Biochemist: The target is a probable phage head completion protein from Gammaproteobacteria.

Target sequence: MSFSGKSNAVIEATLANDGFFPDLSLAEFQRVYRIPAEYHGDMVAAHVRQAMLDINFSLAMRKAEWLGGGFKTLDAVGAEQLDGHNVLVLYYLRAVSCRAKASLLNAFATMNRRAQAENLAKESDDTEQSLLSDSVRALRRLLGAATGITAELL

Starting minibinder: GGLSFLKQGNYEKLLSPDQPLEESKKNVRDFMEELEKEVKKIKNKKFAIILIEVFASALKGLASLFNEKNEKELEKIIDEMEKKYKKELQ

The two are predicted to dock like this:
Amino acid sequence: MSFSGKSNAVIEATLANDGFFPDLSLAEFQRVYRIPAEYHGDMVAAHVRQAMLDINFSLAMRKAEWLGGGFKTLDAVGAEQLDGHNVLVLYYLRAVSCRAKASLLNAFATMNRRAQAENLAKESDDTEQSLLSDSVRALRRLLGAATGITAELL
Amino acid sequence: GGLSFLKQGNYEKLLSPDQPLEESKKNVRDFMEELEKEVKKIKNKKFAIILIEVFASALKGLASLFNEKNEKELEKIIDEMEKKYKKELQ
Repeated sequence: MSFSGKSNAVIEATLANDGFFPDLSLAEFQRVYRIPAEYHGDMVAAHVRQAMLDINFSLAMRKAEWLGGGFKTLDAVGAEQLDGHNVLVLYYLRAVSCRAKASLLNAFATMNRRAQAENLAKESDDTEQSLLSDSVRALRRLLGAATGITAELL
Repeated sequence: GGLSFLKQGNYEKLLSPDQPLEESKKNVRDFMEELEKEVKKIKNKKFAIILIEVFASALKGLASLFNEKNEKELEKIIDEMEKKYKKELQ
């Protein structure tokens, strides 16, 4: 059916962050985390933004430590790379994305409960709890990252 | 002490719209006061100021998330206290 359709199921918008933590591609989030194309893009963006704010608060102390060490972005911290990406950036995006998907699953499970009540819950490999656990695990990697400069700030 | 306060993540209760606005205002003031108490212990005043700025910004984000209806009023308190505490440090 329509290819470029107004549906534009994959939103190509970038959600701006705070200038230190990376912005988030909604298209990449939806593709990588397999967010159904039927979800309204404004709702997806809202859940991701909420996850960003929550994760950013959890990282506030660490952000202050990195800023105090002279780093202006998360990407500037550390040299470890995976597939050409800063590992800390990958952990950050995972922490946000898993929390956002958990929030979306909870919201949509409530909407779909009557339509396919037990079927959706039994067939999902991802659960709200498994995604929240993954988010916390990624967050802990960021909280435990050794930069070598935090001791100089105290 | 203040360390556990800053590390705990049960902020939904602190900023919940289900409680009176005056309670949310009190919780925001209490948070900022604990923040000041902890940053005064820091010898590096430049870092103390960064901490205040970062946590004030993050708290405003949480107010937007959990209490959007009263966001502007809560942000006003955060901004006022941030300005005050930064001035007291330098």

Structural biologist: All structures and binding effects here are model predictions, not experimental findings.

Biochemist: What is the verdict on F47L with I50L?

Structural biologist: Strongly detrimental, by prediction. In the binder's third helix, Phe47 rests against target Ala64 and Glu65, and Ile50 against target Ala64 and Leu67. The leucines keep both sites hydrophobic, yet no reliable binding mode emerges, so shape may matter. The starting design remains the parent sequence.

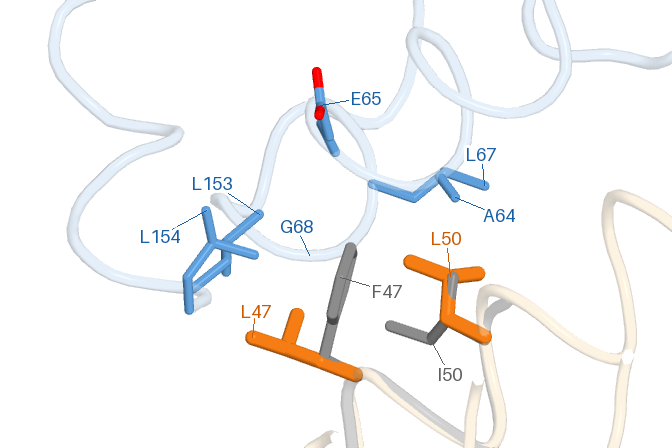
F47L and I50L are overlaid on the parent's pose near target Ala64, Glu65 and Leu67, with old side chains gray, new ones orange and target residues blue. Throughout, dashed lines are the polar contacts of just the one model drawn; the description keeps to bonds found in a majority of the models.

Biochemist: Judge the F47Q and I50K variant: does binding drop?

Structural biologist: Yes, predicted binding drops sharply, so neither mutation stays. The binder cannot be placed with confidence. Polar glutamine and charged lysine probably cover target Ala64 and Leu67 less well than the hydrophobic originals.

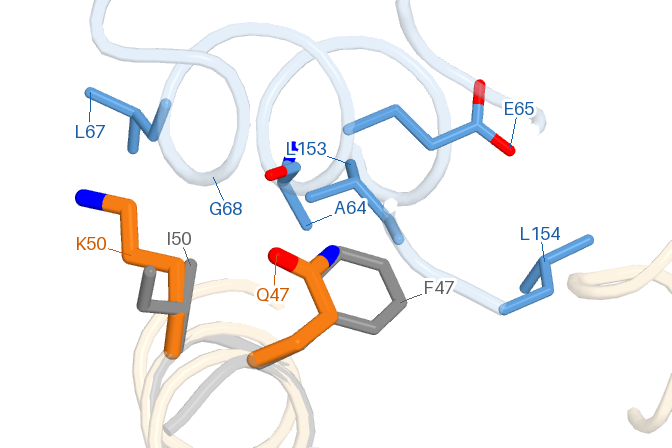
F47Q and I50K are overlaid on the parent's pose beside target Ala64, Glu65 and Leu67.

Biochemist: Is the binder worse after Y11P and F47L?

Structural biologist: No, it is predicted to bind better, and both mutations enter the parent sequence. The pose shifts. Binder loop residue Tyr11 touches target Phe57, whereas Pro11 reaches target Asp54 too. Binder residue 47 leaves target Ala64 and Glu65 for Ile149, and binder Leu3 and Leu6 pick up target Leu153 and Met61, respectively. The added hydrophobic contact may outweigh bringing binder Glu12 near the similarly charged target Asp54, but neither mutation can take sole credit.

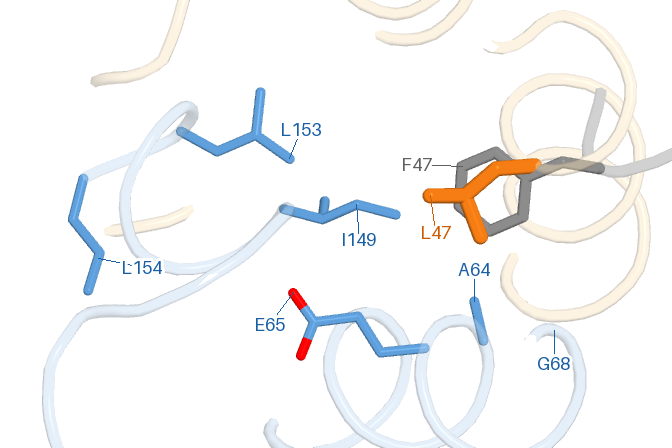
F47L is shown with target Ala64, Glu65, Ile149 and Leu153.

Biochemist: Do P11Y and L65N give better affinity than the parent sequence has?

Structural biologist: No, far poorer predicted affinity, and both are discarded. Binder Pro11 lies against target Asp54 and Phe57, and Leu65, in the third helix, against target Gln50 and Leu53. The variant has no dependable pose. Restoring tyrosine may loosen a loop that proline stiffens, while asparagine offers less hydrophobic surface; this step cannot separate the two.

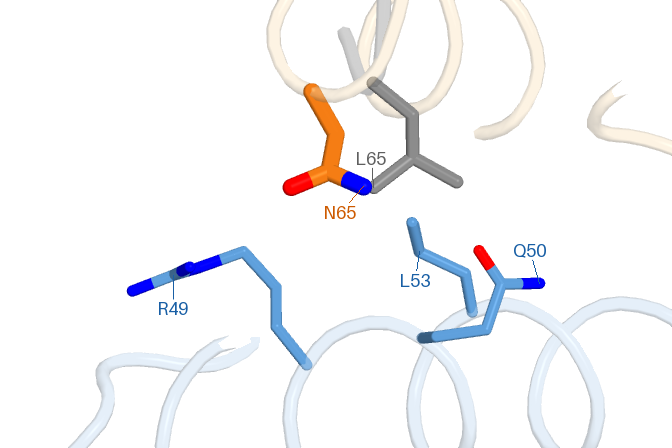
L65N is shown with target Arg49, Gln50 and Leu53.

Biochemist: I need a binder at least as good as the parent sequence. Does E12L with L47V clear that bar?

Structural biologist: No, it is predicted to fall short, so the parent stands. In the binder's loop, Leu12 replaces a like-charge encounter with target Asp54 by packing against it. But the shorter binder Val47 loses target Ile149 and only grazes Leu154, while binder Leu3 loses target Leu153. Lost packing may outweigh any electrostatic relief.

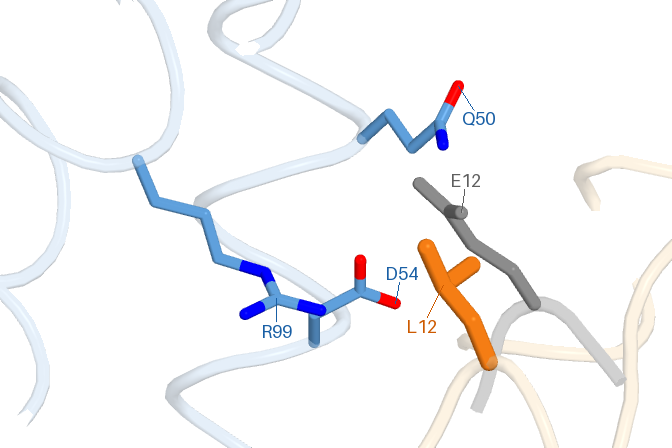
E12L is shown with target Gln50, Asp54 and Arg99.

Biochemist: Is L51F with L65N affinity-enhancing, affinity-reducing or affinity-neutral?

Structural biologist: About neutral in the predictions, and not carried forward. In the binder's third helix, Leu51 touches target Met61 and Ala64, while Phe51 keeps only Ala64. Binder Asn65 keeps target Gln50 but loses Leu53. Binder Leu3 and Leu62 also lose target Leu153 and Leu53, respectively, and binder Ser64 loses its hydrogen bond to target Arg49. These losses don't explain the level outcome, but tolerance of L65N here casts suspicion on P11Y earlier.

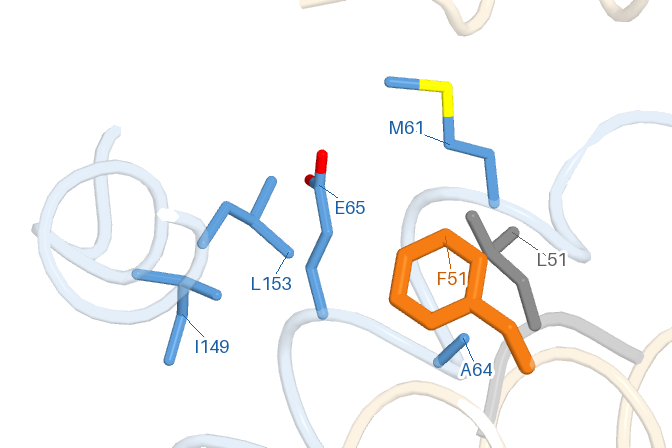
L51F is shown with target Met61, Ala64 and Glu65.

Biochemist: And the verdict on E12L with I50F?

Structural biologist: Predicted to be severely detrimental, so both are dropped. No trustworthy complex emerges. Binder Glu12 normally sits near target Asp54, and binder Ile50 against target Ala64 and Leu67, where an aromatic ring may be too bulky. E12L also appears in an earlier loss, so it may share the blame.

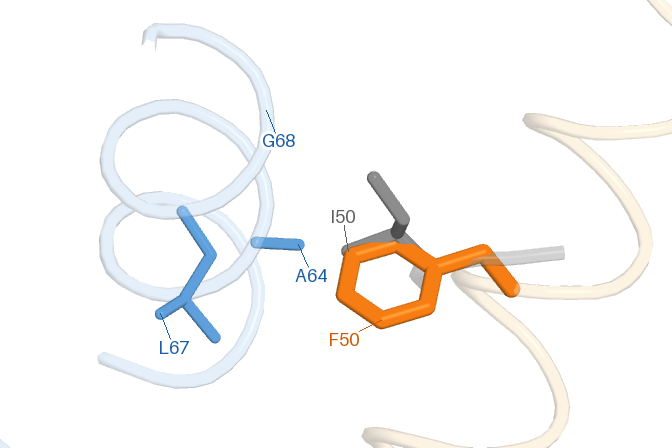
I50F is shown with target Ala64, Leu67 and Gly68.

Biochemist: Judge F31Y with G61Y: does binding drop?

Structural biologist: Yes, computed binding falls steeply, leaving the parent unchanged. Phe31, in the binder's second helix, meets target Phe57, while Gly61, in the third, just brushes target Leu53. The variant's placement is uncertain. Tyrosine could bury a hydroxyl at the first site or crowd the second, where glycine takes almost no room.

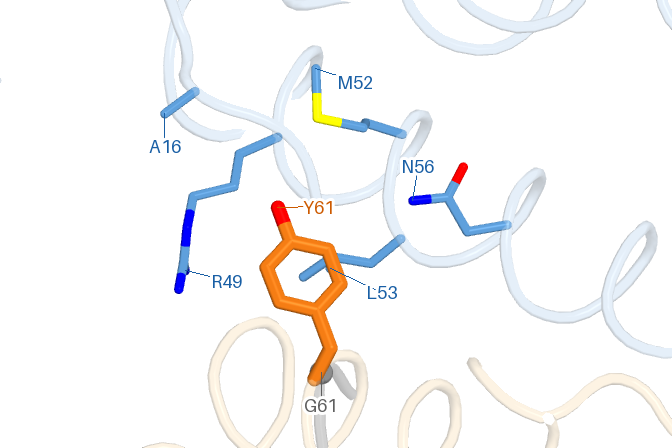
G61Y is overlaid on the parent's pose near target Arg49, Met52, Leu53 and Asn56.

Biochemist: Is the binder worse after N10D and A58M?

Structural biologist: Yes, it is expected to bind worse, and neither is kept. Binder loop position 10 makes no lasting target contact either way. In the third helix, binder Met58 touches target Phe57 as Ala58 does. Binder Leu47 gains target Ala64, but binder Leu3, Phe55 and Leu59 lose target Leu153, Met61 and Phe57, respectively. The longer methionine may wedge neighbouring surfaces apart.

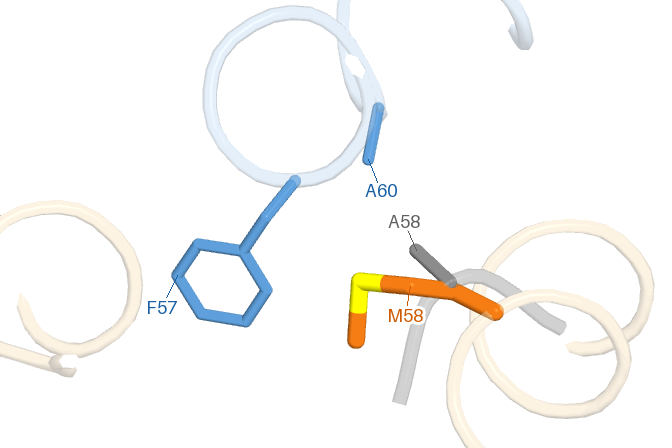
A58M is shown with target Phe57 and Ala60.

Biochemist: Do F55Y and L62D improve on the parent's affinity?

Structural biologist: No, modelled affinity is much poorer, so the parent stays. On the binder's third helix, Phe55 covers target Phe57, Ala60 and Met61, and Leu62 covers target Leu53 and Phe57. The variant finds no convincing pose. Burying a hydroxyl and especially a carboxylate there would probably cost favorable interactions with water.

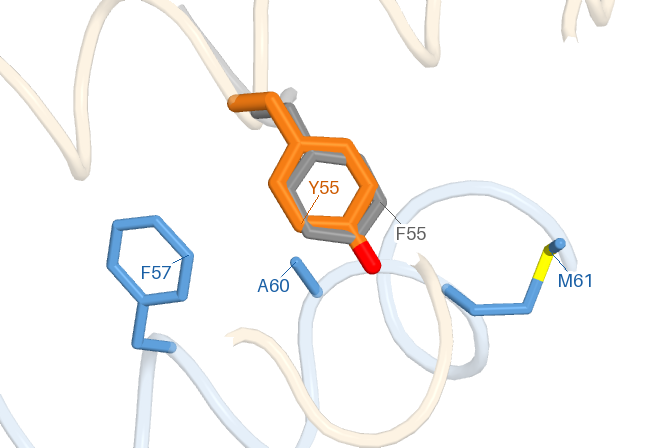
F55Y is shown with target Phe57, Ala60 and Met61.

Biochemist: Is the K7W and V54N variant at least as good as the parent sequence?

Structural biologist: Yes, it roughly matches it in prediction, without replacing it. In the binder's first helix, Lys7 has no stable target contact, and Trp7 only skims target Phe57. In the third, Val54 touches target Ala60, Lys63 and Ala64, while Asn54 keeps the latter two. Binder Leu3 and Leu6 lose target Leu153 and Met61. Asparagine may be compact enough to fit, though the contacts don't show what offsets the losses.

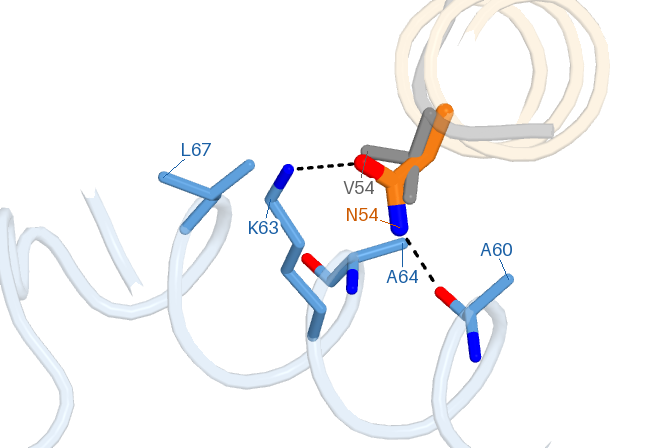
V54N is shown with target Ala60, Lys63 and Ala64.

Biochemist: How would you categorise the effect of A58R with S64L on affinity?

Structural biologist: Strongly affinity-reducing, according to the model, so both are set aside. No reliable pose remains. Arginine puts bulk and charge where binder Ala58 meets target Phe57, and leucine cannot form the hydrogen bond from binder Ser64, further along that helix, to target Arg49. Either could contribute.

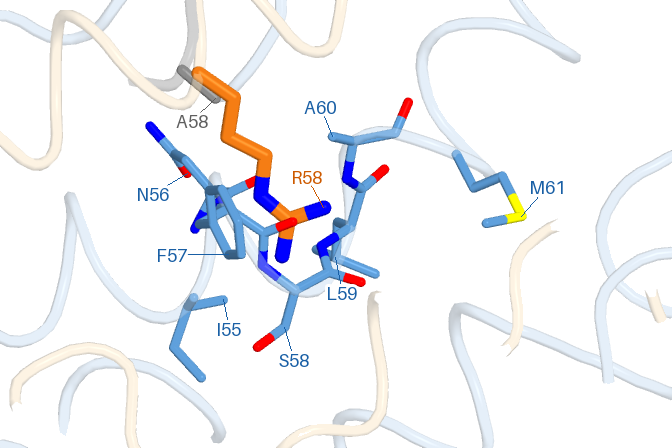
A58R is overlaid on the parent's pose near target Phe57, Ala60 and Met61.

Biochemist: What is the verdict on G9I with I42L?

Structural biologist: Beneficial, by prediction, and both join the parent sequence. Both lie in binder loops. Gly9 has no persistent target contact, whereas Ile9 settles against target Phe57. Binder Ile42 grazes target Glu152, and Leu42 makes no regular contact. Extra hydrophobic cover for the aromatic ring is a plausible reason, although G9I is not tested alone.

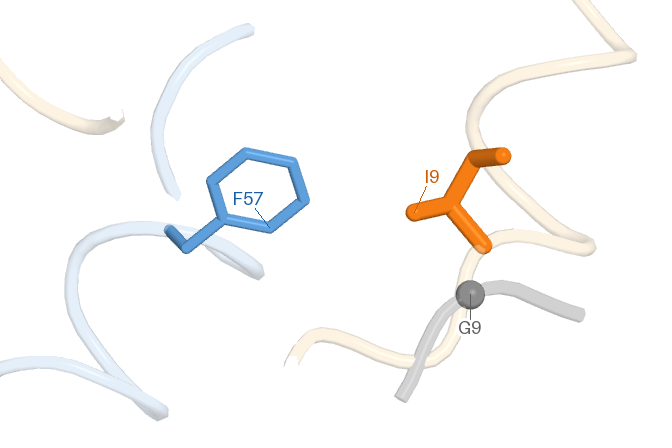
G9I is shown with target Phe57.

Biochemist: Judge S16N with L51I: does binding drop?

Structural biologist: No, predicted binding climbs, and both are carried forward. Binder loop position 16 has no consistent target contact before or after, and binder Ile51 touches target Met61 and Ala64 just as Leu51 does. Isoleucine's branching might fit more snugly, but the contacts don't explain the gain.

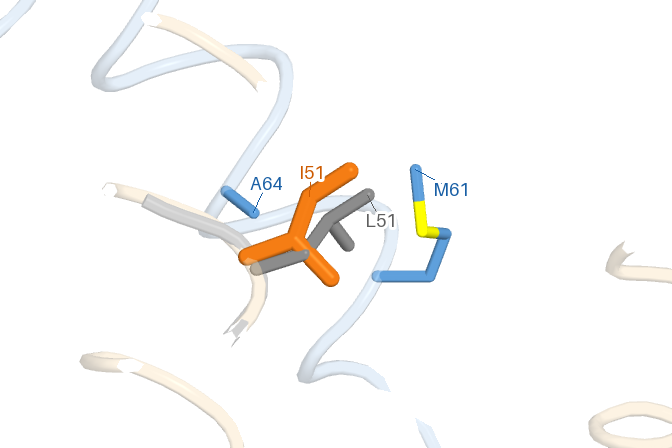
L51I is shown with target Met61 and Ala64.

Biochemist: Is the binder worse after E12K and V54I?

Structural biologist: Yes, it is predicted to bind far worse, and neither is retained. In this parent, binder Glu12 lies near target Asp54 but also forms a salt bridge with target Arg99, which lysine would repel. Isoleucine may also crowd binder Val54's site among target Ala60, Lys63 and Ala64. Without a credible pose, both explanations remain tentative.

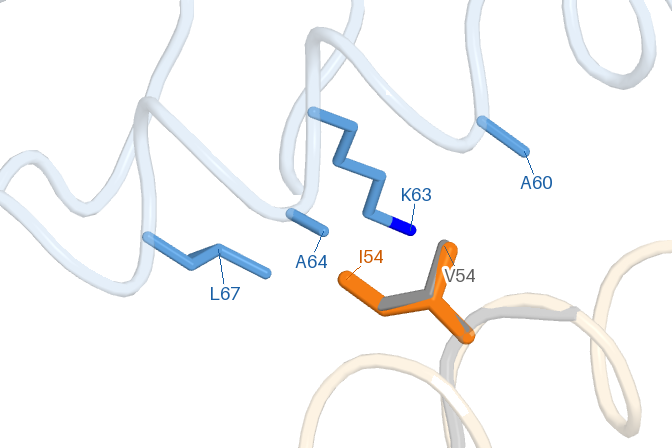
V54I is shown with target Ala60, Lys63 and Ala64.

Biochemist: Which design is best overall?

Structural biologist: The one carrying G9I, Y11P, S16N, I42L, F47L and L51I. It is predicted to bind far better than the start, with a confidently modelled interface.

Final sequence: GGLSFLKQINPEKLLNPDQPLEESKKNVRDFMEELEKEVKKLKNKKLAIIIIEVFASALKGLASLFNEKNEKELEKIIDEMEKKYKKELQ

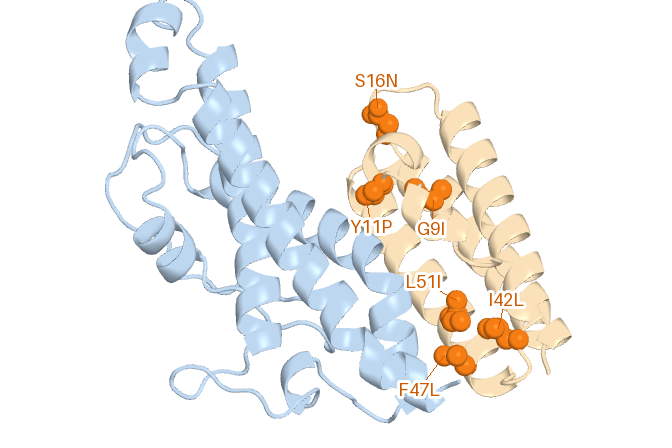
The final complex shows the target in pale blue and the binder in pale orange, with side chains that differ from the start as orange spheres.

Biochemist: So what does this target want from a binder?

Structural biologist: The predictions favor hydrophobic cover around target Phe57, supplied by binder Ile9, Pro11, Leu14, Phe31, Phe55, Ala58, Leu59 and Leu62. Beside that core, they favor aliphatic side chains: binder Leu3, Leu6 and Ile51 on target Met61, binder Ile50 and Val54 around target Ala64, and binder Leu65 on target Leu53. Binder Glu12 and Ser64 provide polar partners for target Arg99 and Arg49, respectively.

They favor keeping the binder's proline at 11, isoleucine at 50 and a small residue at 58. Variants with bulk at binder position 61, added polarity at 55 and 62, or a replacement for Glu12 fare poorly, whereas asparagine at 54 or 65 can be tolerated. Because every step pairs two mutations, these single-position preferences remain inferences.